The site on this DUF3052 domain-containing protein poses a problem of mixed chemistry. It combines a serine-rich strand, a loop carrying lysine, arginine and histidine, and a helix that begins with proline. Large hydrophobic side chains are scarce, and any polar group that a binder covers needs a partner to replace the water it loses.

Target sequence: MSATAGQAQDERGLADRLGLKPGQVVQEIGWDEDADEQLRDSIEALTGSELVDEDYDDVVDVVLMWWRDGDGDLFDALSDAMAVLTDGGQIWLLTPKAGRAGHVEPSDIGEDATTAGLSQTSSISAAGDWSGTRLVAPKARR

The starting minibinder has 63 residues and meets the target with an N-terminal loop and two helices.

Starting sequence: SDYFFYDNPDALYDFIQDQIQDFINALKNDSGISIETILSYIKDLKYYMKQFLKLLEKKLEEQ

The predicted pose of the binder on its target:
């Protein structure tokens, strides 16, 4: 099995583990040339629709956010993402792995997510250069 | 209390294994790897291992 075949299979499996479903609307934030095109294609195949961009003017089921250290204030970005999510929606925060330009420490992700009112529920290897962190709003009733 | 709802130990373990393999690959493929980069890999691994151990402890308490 070639390394290319193994990488492609891993990315398809990871897109399935994102918990996405056919028909969901996924908004992409922070795309740049370093984004992983195989992951993007896998997500679109899973949902059956193209990713929408920041100009989309309705609620979304998922925000897919490419985030690098230096992109700004993560708390503000997460707060903006929460504002466009449906009830029960989720954020997949994609950050460069260790050793890559723009790497983001996991503890900083946890701190900013908690401050924004989000819970961290999963970590995955989303692509060769990208870690994924699943963030959701916790149940609020007491 | 718990804002970390990691709920699948096998998945978190698989993620940690991937991070270890990524570190091993970096050591093999980057002959000029800096001490700062090595320490960054180690710091991330320590963080995720702590989360994994907490999840295992939580699962034991639920028995």
């Amino acid at each position: 099995m070639s390394a290319t075949a193994g990488q492609a299979q891993d990315e398809r499996g990871l897109a399935d583990r994102l918990g996405l479903k056919p028909g969901q609307v996924v908004q992409e934030i922070g795309w740049d040339e370093d984004a992983d095109e195989q992951l993007r294609d896998s997500i679109e195949a899973l949902t059956g629709s193209e990713l929408v961009d920041e100009d989309y003017d309705d609620v979304v089921d998922v925000v897919l956010m490419w985030w690098r250290d230096g992109d700004g204030d993560l708390f503000d970005a997460l707060s903006d993402a929460m504002a466009v999510l449906t009830d029960g929606g989720q954020i997949w925060l994609l950050t460069p792995k260790a050793g890559r330009a723009g790497h983001v420490e996991p503890s900083d992700i946890g701190e900013d997510a908690t401050t924004a009112g989000l819970s961290q529920t999963s970590s995955i290897s989303a692509a060769g250069d990208w870690s994924g962190t699943r963030l959701v709003a916790p149940k609020a009733r007491r | 209390s718990d804002y970390f709802f990691y709920d699948n130990p096998d998945a978190l373990y698989d993620f940690i294994q991937d991070q270890i393999q990524d570190f091993i690959n970096a050591l093999k493929n980057d002959s000029g790897i800096s001490i700062e980069t090595i320490l960054s890999y180690i710091k991330d691994l320590k963080y995720y291992m702590k989360q994994f151990l907490k999840l295992l402890e939580k699962k034991l308490e639920e028995q």

All structures and changes in binding described here are computed predictions, with nothing measured at the bench. Each variant is built on, and compared with, the best design so far, called the parent. Arg17 and all residues numbered above 63 belong to the target, and the rest are the binder's.

## Variant 1

Changing phenylalanine 5 to tryptophan and aspartate 44 to asparagine ranks far lower than the starting design. The larger ring lies against Thr121 and Ser122 instead of Ser119 and Thr121. Asn44 keeps its contacts with His103 and Pro106, but neighboring Lys43 loses its salt bridge to Glu105. Either the added bulk or the missing charge could be responsible.

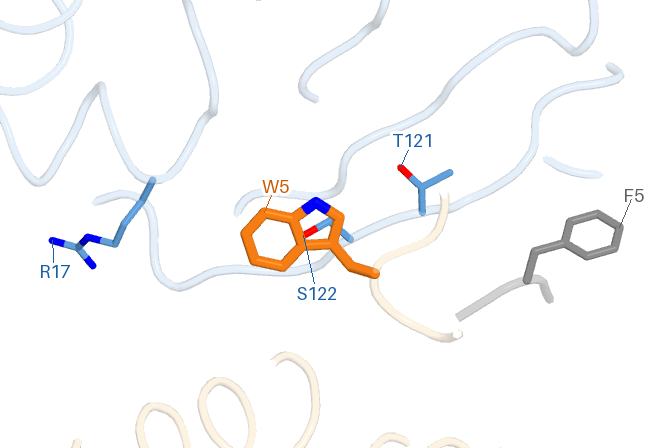
Phenylalanine 5 (old side chain, gray) to tryptophan (new, orange) near target Thr121 and Ser122 (blue), with the old binder laid onto the new pose. The close-ups each come from a single predicted structure, whose polar contacts are dashed; the discussion ignores those that don't recur across predictions.

## Variant 2

Tyrosine 6 to glutamine, with aspartate 18 to phenylalanine, ranks lower. Tyr6 lies along the target strand and hydrogen bonds to Gln120 and Ser123, whereas glutamine only grazes Thr121. Phe18 still rests on Ser125, so losing the tyrosine seems the likelier cause.

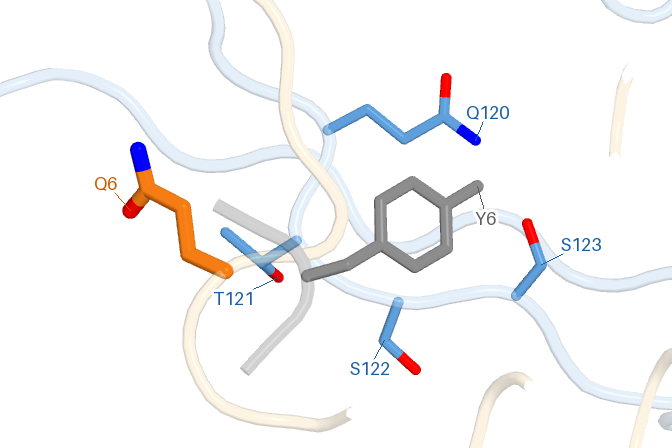
Tyrosine 6 to glutamine beside target Gln120 through Ser123.

## Variant 3

With phenylalanine 15 to arginine and aspartate 22 to valine, the design ranks far lower. In the parent, Phe15 covers Ser123, Ile124, Ser125 and Ser131, while Asp22 forms a salt bridge with Arg100. The variant cannot be placed reliably on the target, plausibly because it gives up both a flat packing surface and a complementary charge.

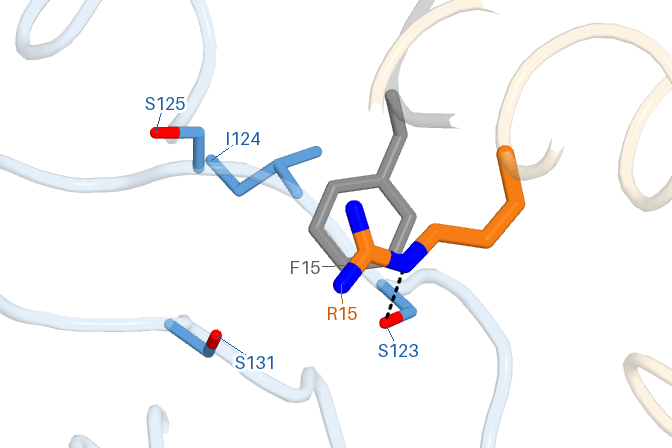
Phenylalanine 15 to arginine with target Ser123, Ile124, Ser125 and Ser131.

## Variant 4

Serine 40 to aspartate and aspartate 44 to phenylalanine together rank far lower. No dependable binding geometry emerges, so the new contacts are unknown. Phenylalanine cannot reproduce the hydrogen bond from Asp44 to His103, and its ring may crowd Pro106, although the new charge at position 40 could also contribute.

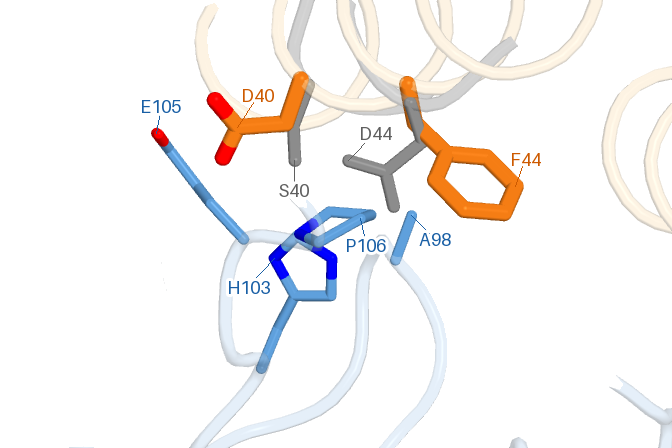
Aspartate 44 to phenylalanine and serine 40 to aspartate, laid onto the parent's pose near target Ala98, His103 and Pro106.

## Variant 5

Phenylalanine 5 to asparagine, with alanine 11 to glutamate, ranks higher and becomes the parent. Asn5 gives up the ring's packing on Ser119 and Thr121, and its backbone now hydrogen bonds to that of Gln120. Where alanine made no lasting contact, the longer Glu11 hydrogen bonds to Ser122 and lies against Ile124. Tyr3 also settles onto Thr114. Polar pairing appears to suit this strand, though the gain cannot be assigned to either substitution alone.

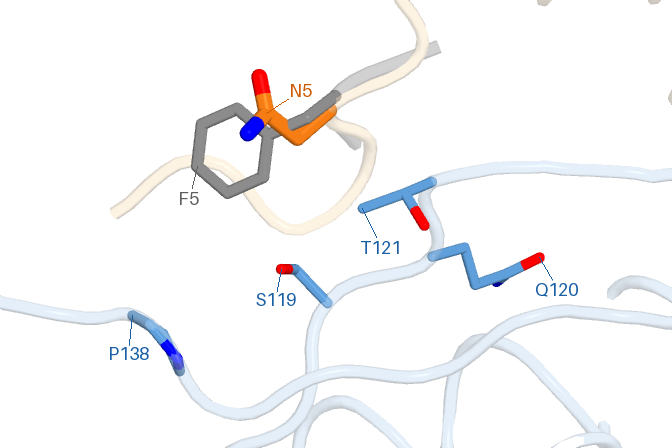
Phenylalanine 5 to asparagine beside target Ser119, Gln120 and Thr121.

## Variant 6

Changing aspartate 7 to glutamate and serine 40 to alanine leaves the rank about the same, and the parent is kept. Glu7 only just reaches Thr121. Ala40 loses the serine's hydrogen bond to His103, while Tyr3 gains a contact with Gly110. That hydrogen bond may be worth little, perhaps because Asp44 also partners the histidine.

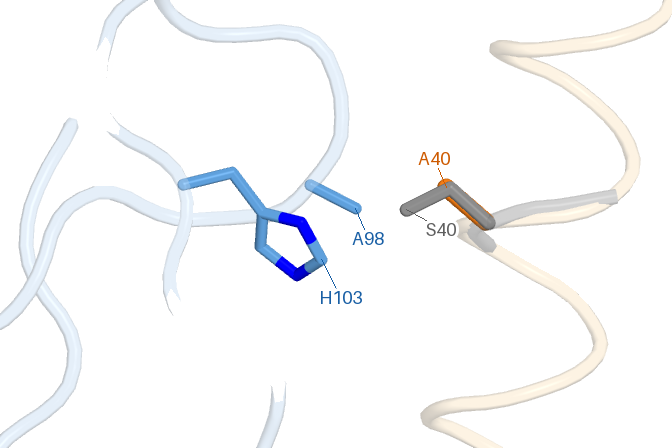
Serine 40 to alanine near target Ala98 and His103.

## Variant 7

Serine 40 to glycine plus tyrosine 47 to glutamine ranks far lower. Gln47 still touches Pro106 and Ser107 and even adds a hydrogen bond to the Ser107 backbone, but Gly40 loses the bond to His103 and Tyr6 no longer packs against Ser123. An aromatic face probably suits proline better than an amide does, and glycine may also loosen the binder's second helix.

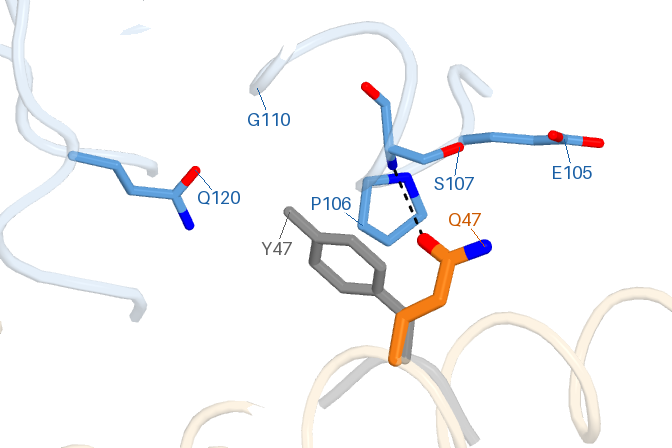
Tyrosine 47 to glutamine with target Pro106, Ser107 and Gln120.

## Variant 8

The variant carrying glutamate 11 to asparagine and leucine 12 to phenylalanine ranks far lower. The shorter Asn11 loses Ser122 and Ile124, and Phe12 finds no stable partner. Tyr3 and Phe4 also lose contacts with Thr114 and Gln120, suggesting that a disturbance in the first helix spreads to the binder's loop.

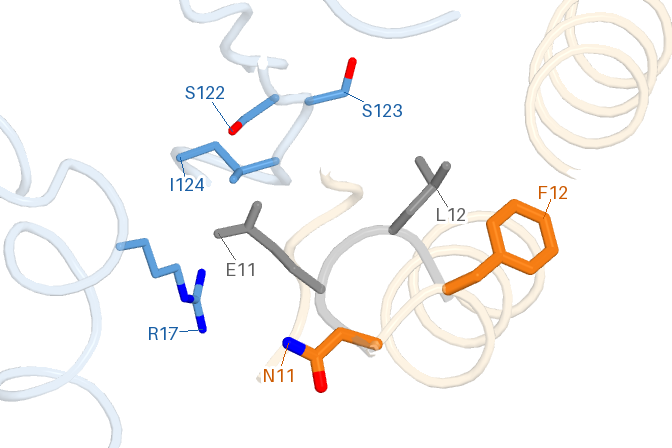
Glutamate 11 to asparagine and leucine 12 to phenylalanine near target Ser122, Ser123 and Ile124.

## Variant 9

Asparagine 5 to threonine, with aspartate 18 to glutamine, ranks far lower. Thr5 trades the backbone bond with Gln120 for packing on Ser122. Gln18 loses the contacts that Asp18 makes in this parent, including a salt bridge to Lys97 and a hydrogen bond to Ser125. The binder shifts and Asp2 pairs with the Ser125 backbone, as though the loop has slid along the strand.

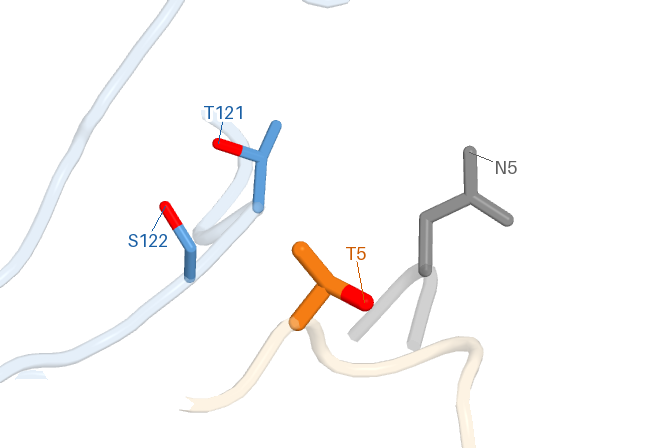
Asparagine 5 to threonine near target Thr121 and Ser122, with the old binder laid onto the new pose.

## Variant 10

Combining aspartate 44 to phenylalanine with tyrosine 47 to leucine puts the design far lower in rank. Both original residues touch Pro106, and Asp44 also hydrogen bonds to His103. The variant's placement is uncertain, as in variant 4. Their shared Phe44 is the natural suspect, although neither tests it alone.

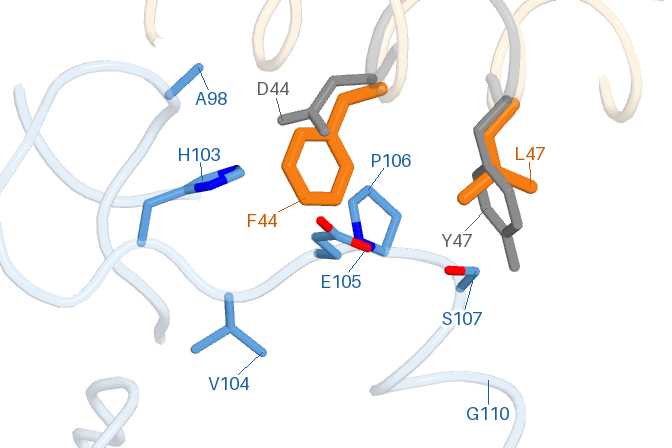
Aspartate 44 to phenylalanine and tyrosine 47 to leucine, laid onto the parent's pose near target His103, Pro106 and Ser107.

## Variant 11

Phenylalanine 15 to glutamine and aspartate 22 to glutamate rank far lower. Gln15 hydrogen bonds to Ser123 and the backbone of Ile124 and Ser125, and Glu22 pairs with Lys97 as well as Arg100. However, the ring's broad packing shrinks to Ile124 alone, and the hydrogen bonds from Tyr6 to Ser123 and Tyr41 to Arg100 disappear. New polar contacts, which must compete with water, apparently fail to repay these losses.

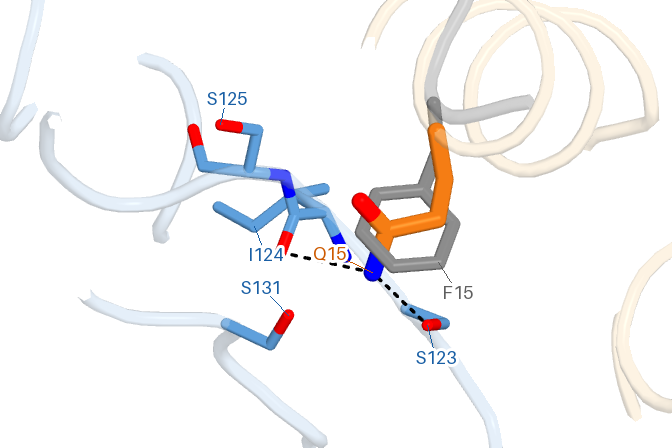
Phenylalanine 15 to glutamine with target Ser123, Ile124, Ser125 and Ser131.

## Variant 12

With phenylalanine 4 to serine and methionine 49 to threonine, the design ranks higher, and both substitutions are carried forward. Ser4 only brushes Gln120, where the ring used to rest, and position 49 has no consistent target contact before or after. Tyr47 gains a hydrogen bond to Gln120, possibly because there is now more room. The substituted residues' own contacts do not explain the improvement.

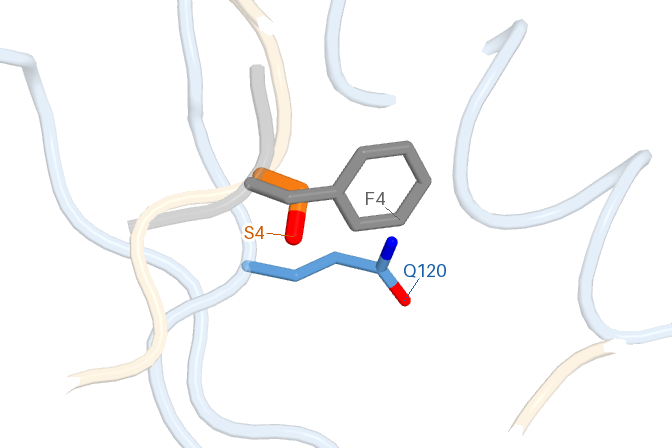
Phenylalanine 4 to serine beside target Gln120.

## Variant 13

Glutamine 19 to isoleucine, with serine 40 to alanine, ranks about level with the parent and is not adopted. Position 19 loses only marginal contacts with Lys97 and Ser131. Thr37 gains packing on Gly99 as Lys43 loses it on Glu105. The hydrogen bond from Ser40 to His103 again seems dispensable.

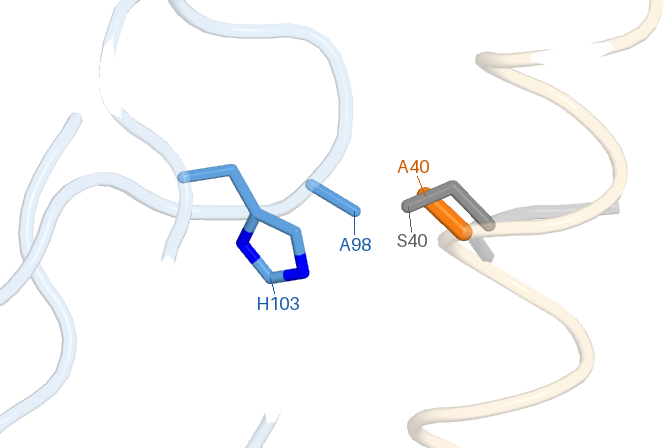
Serine 40 to alanine with target Ala98 and His103.

## Variant 14

After aspartate 7 to glutamate and threonine 37 to aspartate, the rank is essentially unchanged, so the parent stays. Either acid at position 7 merely skims Thr121, and Asp37 firms up a faint contact with Gly99. Both positions appear peripheral.

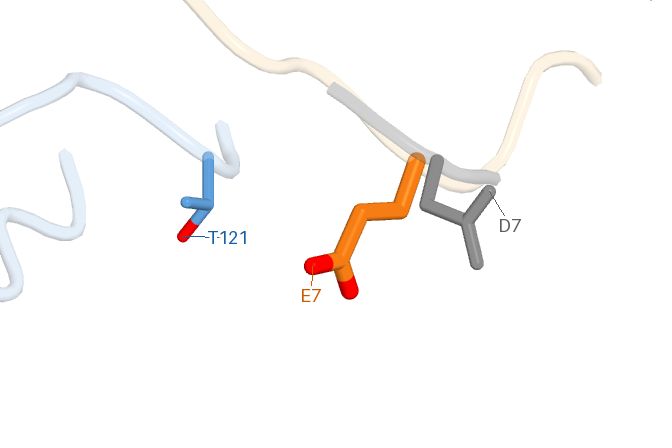
Aspartate 7 to glutamate near target Thr121.

## Variant 15

Leucine 12 to phenylalanine plus tyrosine 41 to phenylalanine ranks far lower. Phe41 still rests on Ala98, but without a hydroxyl it loses the hydrogen bonds to Arg100 and the Ala98 backbone. Phe12 hardly reaches Ser123, and nearby Glu11 and Phe15 lose packing on Ile124 and Ser131, respectively. The hydroxyl probably matters, but Phe12 also appears in variant 8 and may share the blame.

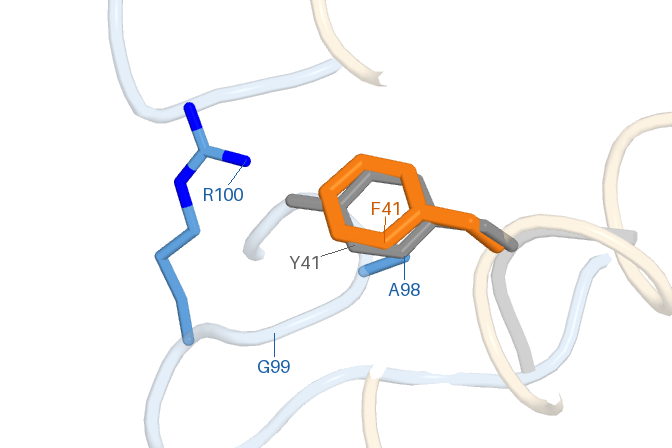
Tyrosine 41 to phenylalanine beside target Ala98, Gly99 and Arg100.

## Variant 16

Changing tyrosine 6 to threonine and tyrosine 47 to serine ranks far lower. Thr6 keeps only a faint touch on the strand, and Ser47 retains Pro106 but loses Ser107 and Gln120. Asp18 also loses its bonds to Lys97 and Ser125. Small hydroxyl-bearing residues seem to lack the reach and surface that the tyrosine rings provide.

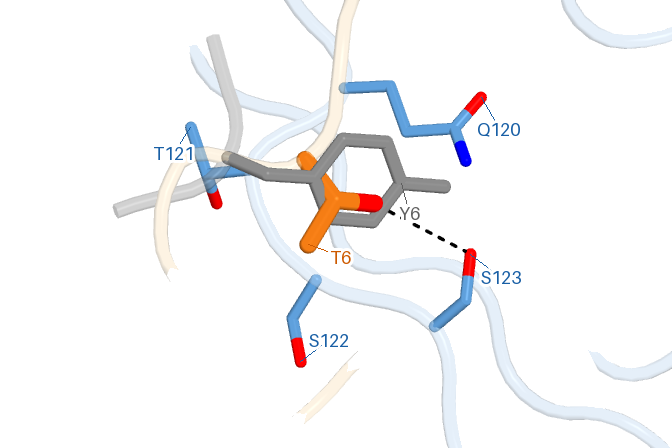
Tyrosine 6 to threonine beside target Gln120 through Ser123.

## Variant 17

Tyrosine 41 to glutamine and tyrosine 47 to leucine together rank far lower. Gln41 keeps only its packing on Ala98, and Leu47 only that on Pro106. The binder shifts, and Tyr3 and Asp18 lose contacts too, which suggests that one or both tyrosines help set its orientation.

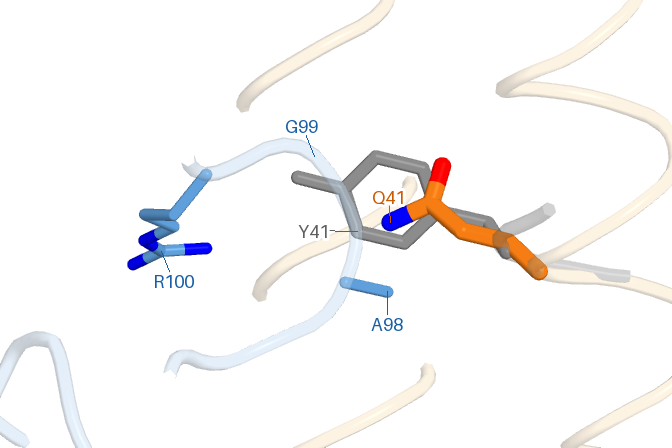
Tyrosine 41 to glutamine with target Ala98, Gly99 and Arg100.

## Variant 18

The variant with tyrosine 3 to phenylalanine and glutamate 11 to methionine ranks lower. Phe3 leaves Thr114, Met11 replaces the hydrogen bond to Ser122 with glancing contacts, and Asp18 loses its bonds to Lys97 and Ser125. Alongside variant 8, this suggests that position 11 benefits from both length and a polar tip.

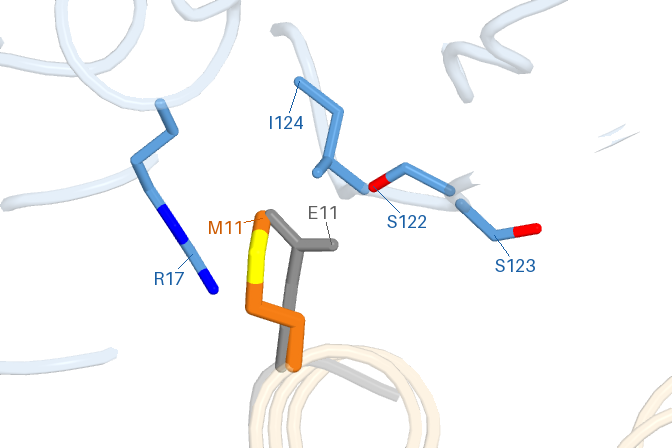
Glutamate 11 to methionine near target Arg17, Ser122, Ser123 and Ile124.

## Variant 19

Tyrosine 3 to valine, with aspartate 18 to glutamate, ranks about the same and is not carried forward. Val3 stays against Thr114 and makes backbone hydrogen bonds with Thr114 and Gln120. Glu18 still packs against Ser125, without the hydrogen bond, and moves its salt bridge from Lys97 to the target's Arg17. These look like roughly even exchanges.

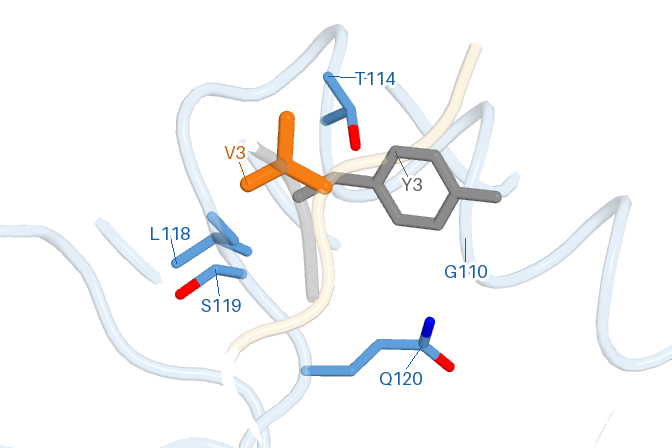
Tyrosine 3 to valine near target Thr114, Ser119 and Gln120.

## What the predictions favor

The best design is variant 12, which ranks higher than the start and has a confidently predicted interface. It carries phenylalanine 4 to serine, phenylalanine 5 to asparagine, alanine 11 to glutamate and methionine 49 to threonine.

Final sequence: SDYSNYDNPDELYDFIQDQIQDFINALKNDSGISIETILSYIKDLKYYTKQFLKLLEKKLEEQ

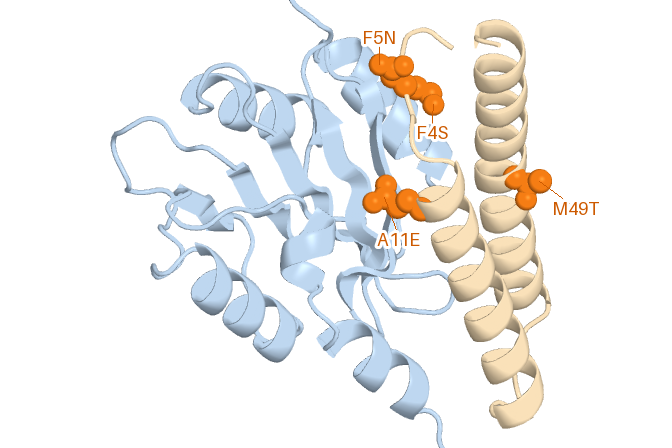
The final complex, with the target pale blue, the binder pale orange and the side chains that differ from the start as orange spheres.

Because the substitutions come in pairs, preferences at single positions are inferences. Along the target strand, the predictions favor aromatic cover from Tyr6 and Phe15, backbone pairing between Asn5 and Gln120, and a long polar side chain such as Glu11 to reach Ser122. Across the target's loop and helix, they favor Tyr41 bonding to Ala98 and Arg100, a small acid at position 44 facing His103, and Tyr47 on Pro106. Acids at positions 18 and 22 complement the target's basic residues. Lys43 and Tyr48 also contact the target, but their roles are untested.

Positions 3, 7, 19 and 37 tolerate some change, and position 40 accepts alanine. The predictions argue against bulky rings at positions 12 and 44, and against replacing the aromatics at 6, 15, 41 and 47 with smaller or more flexible side chains, even ones that add hydrogen bonds.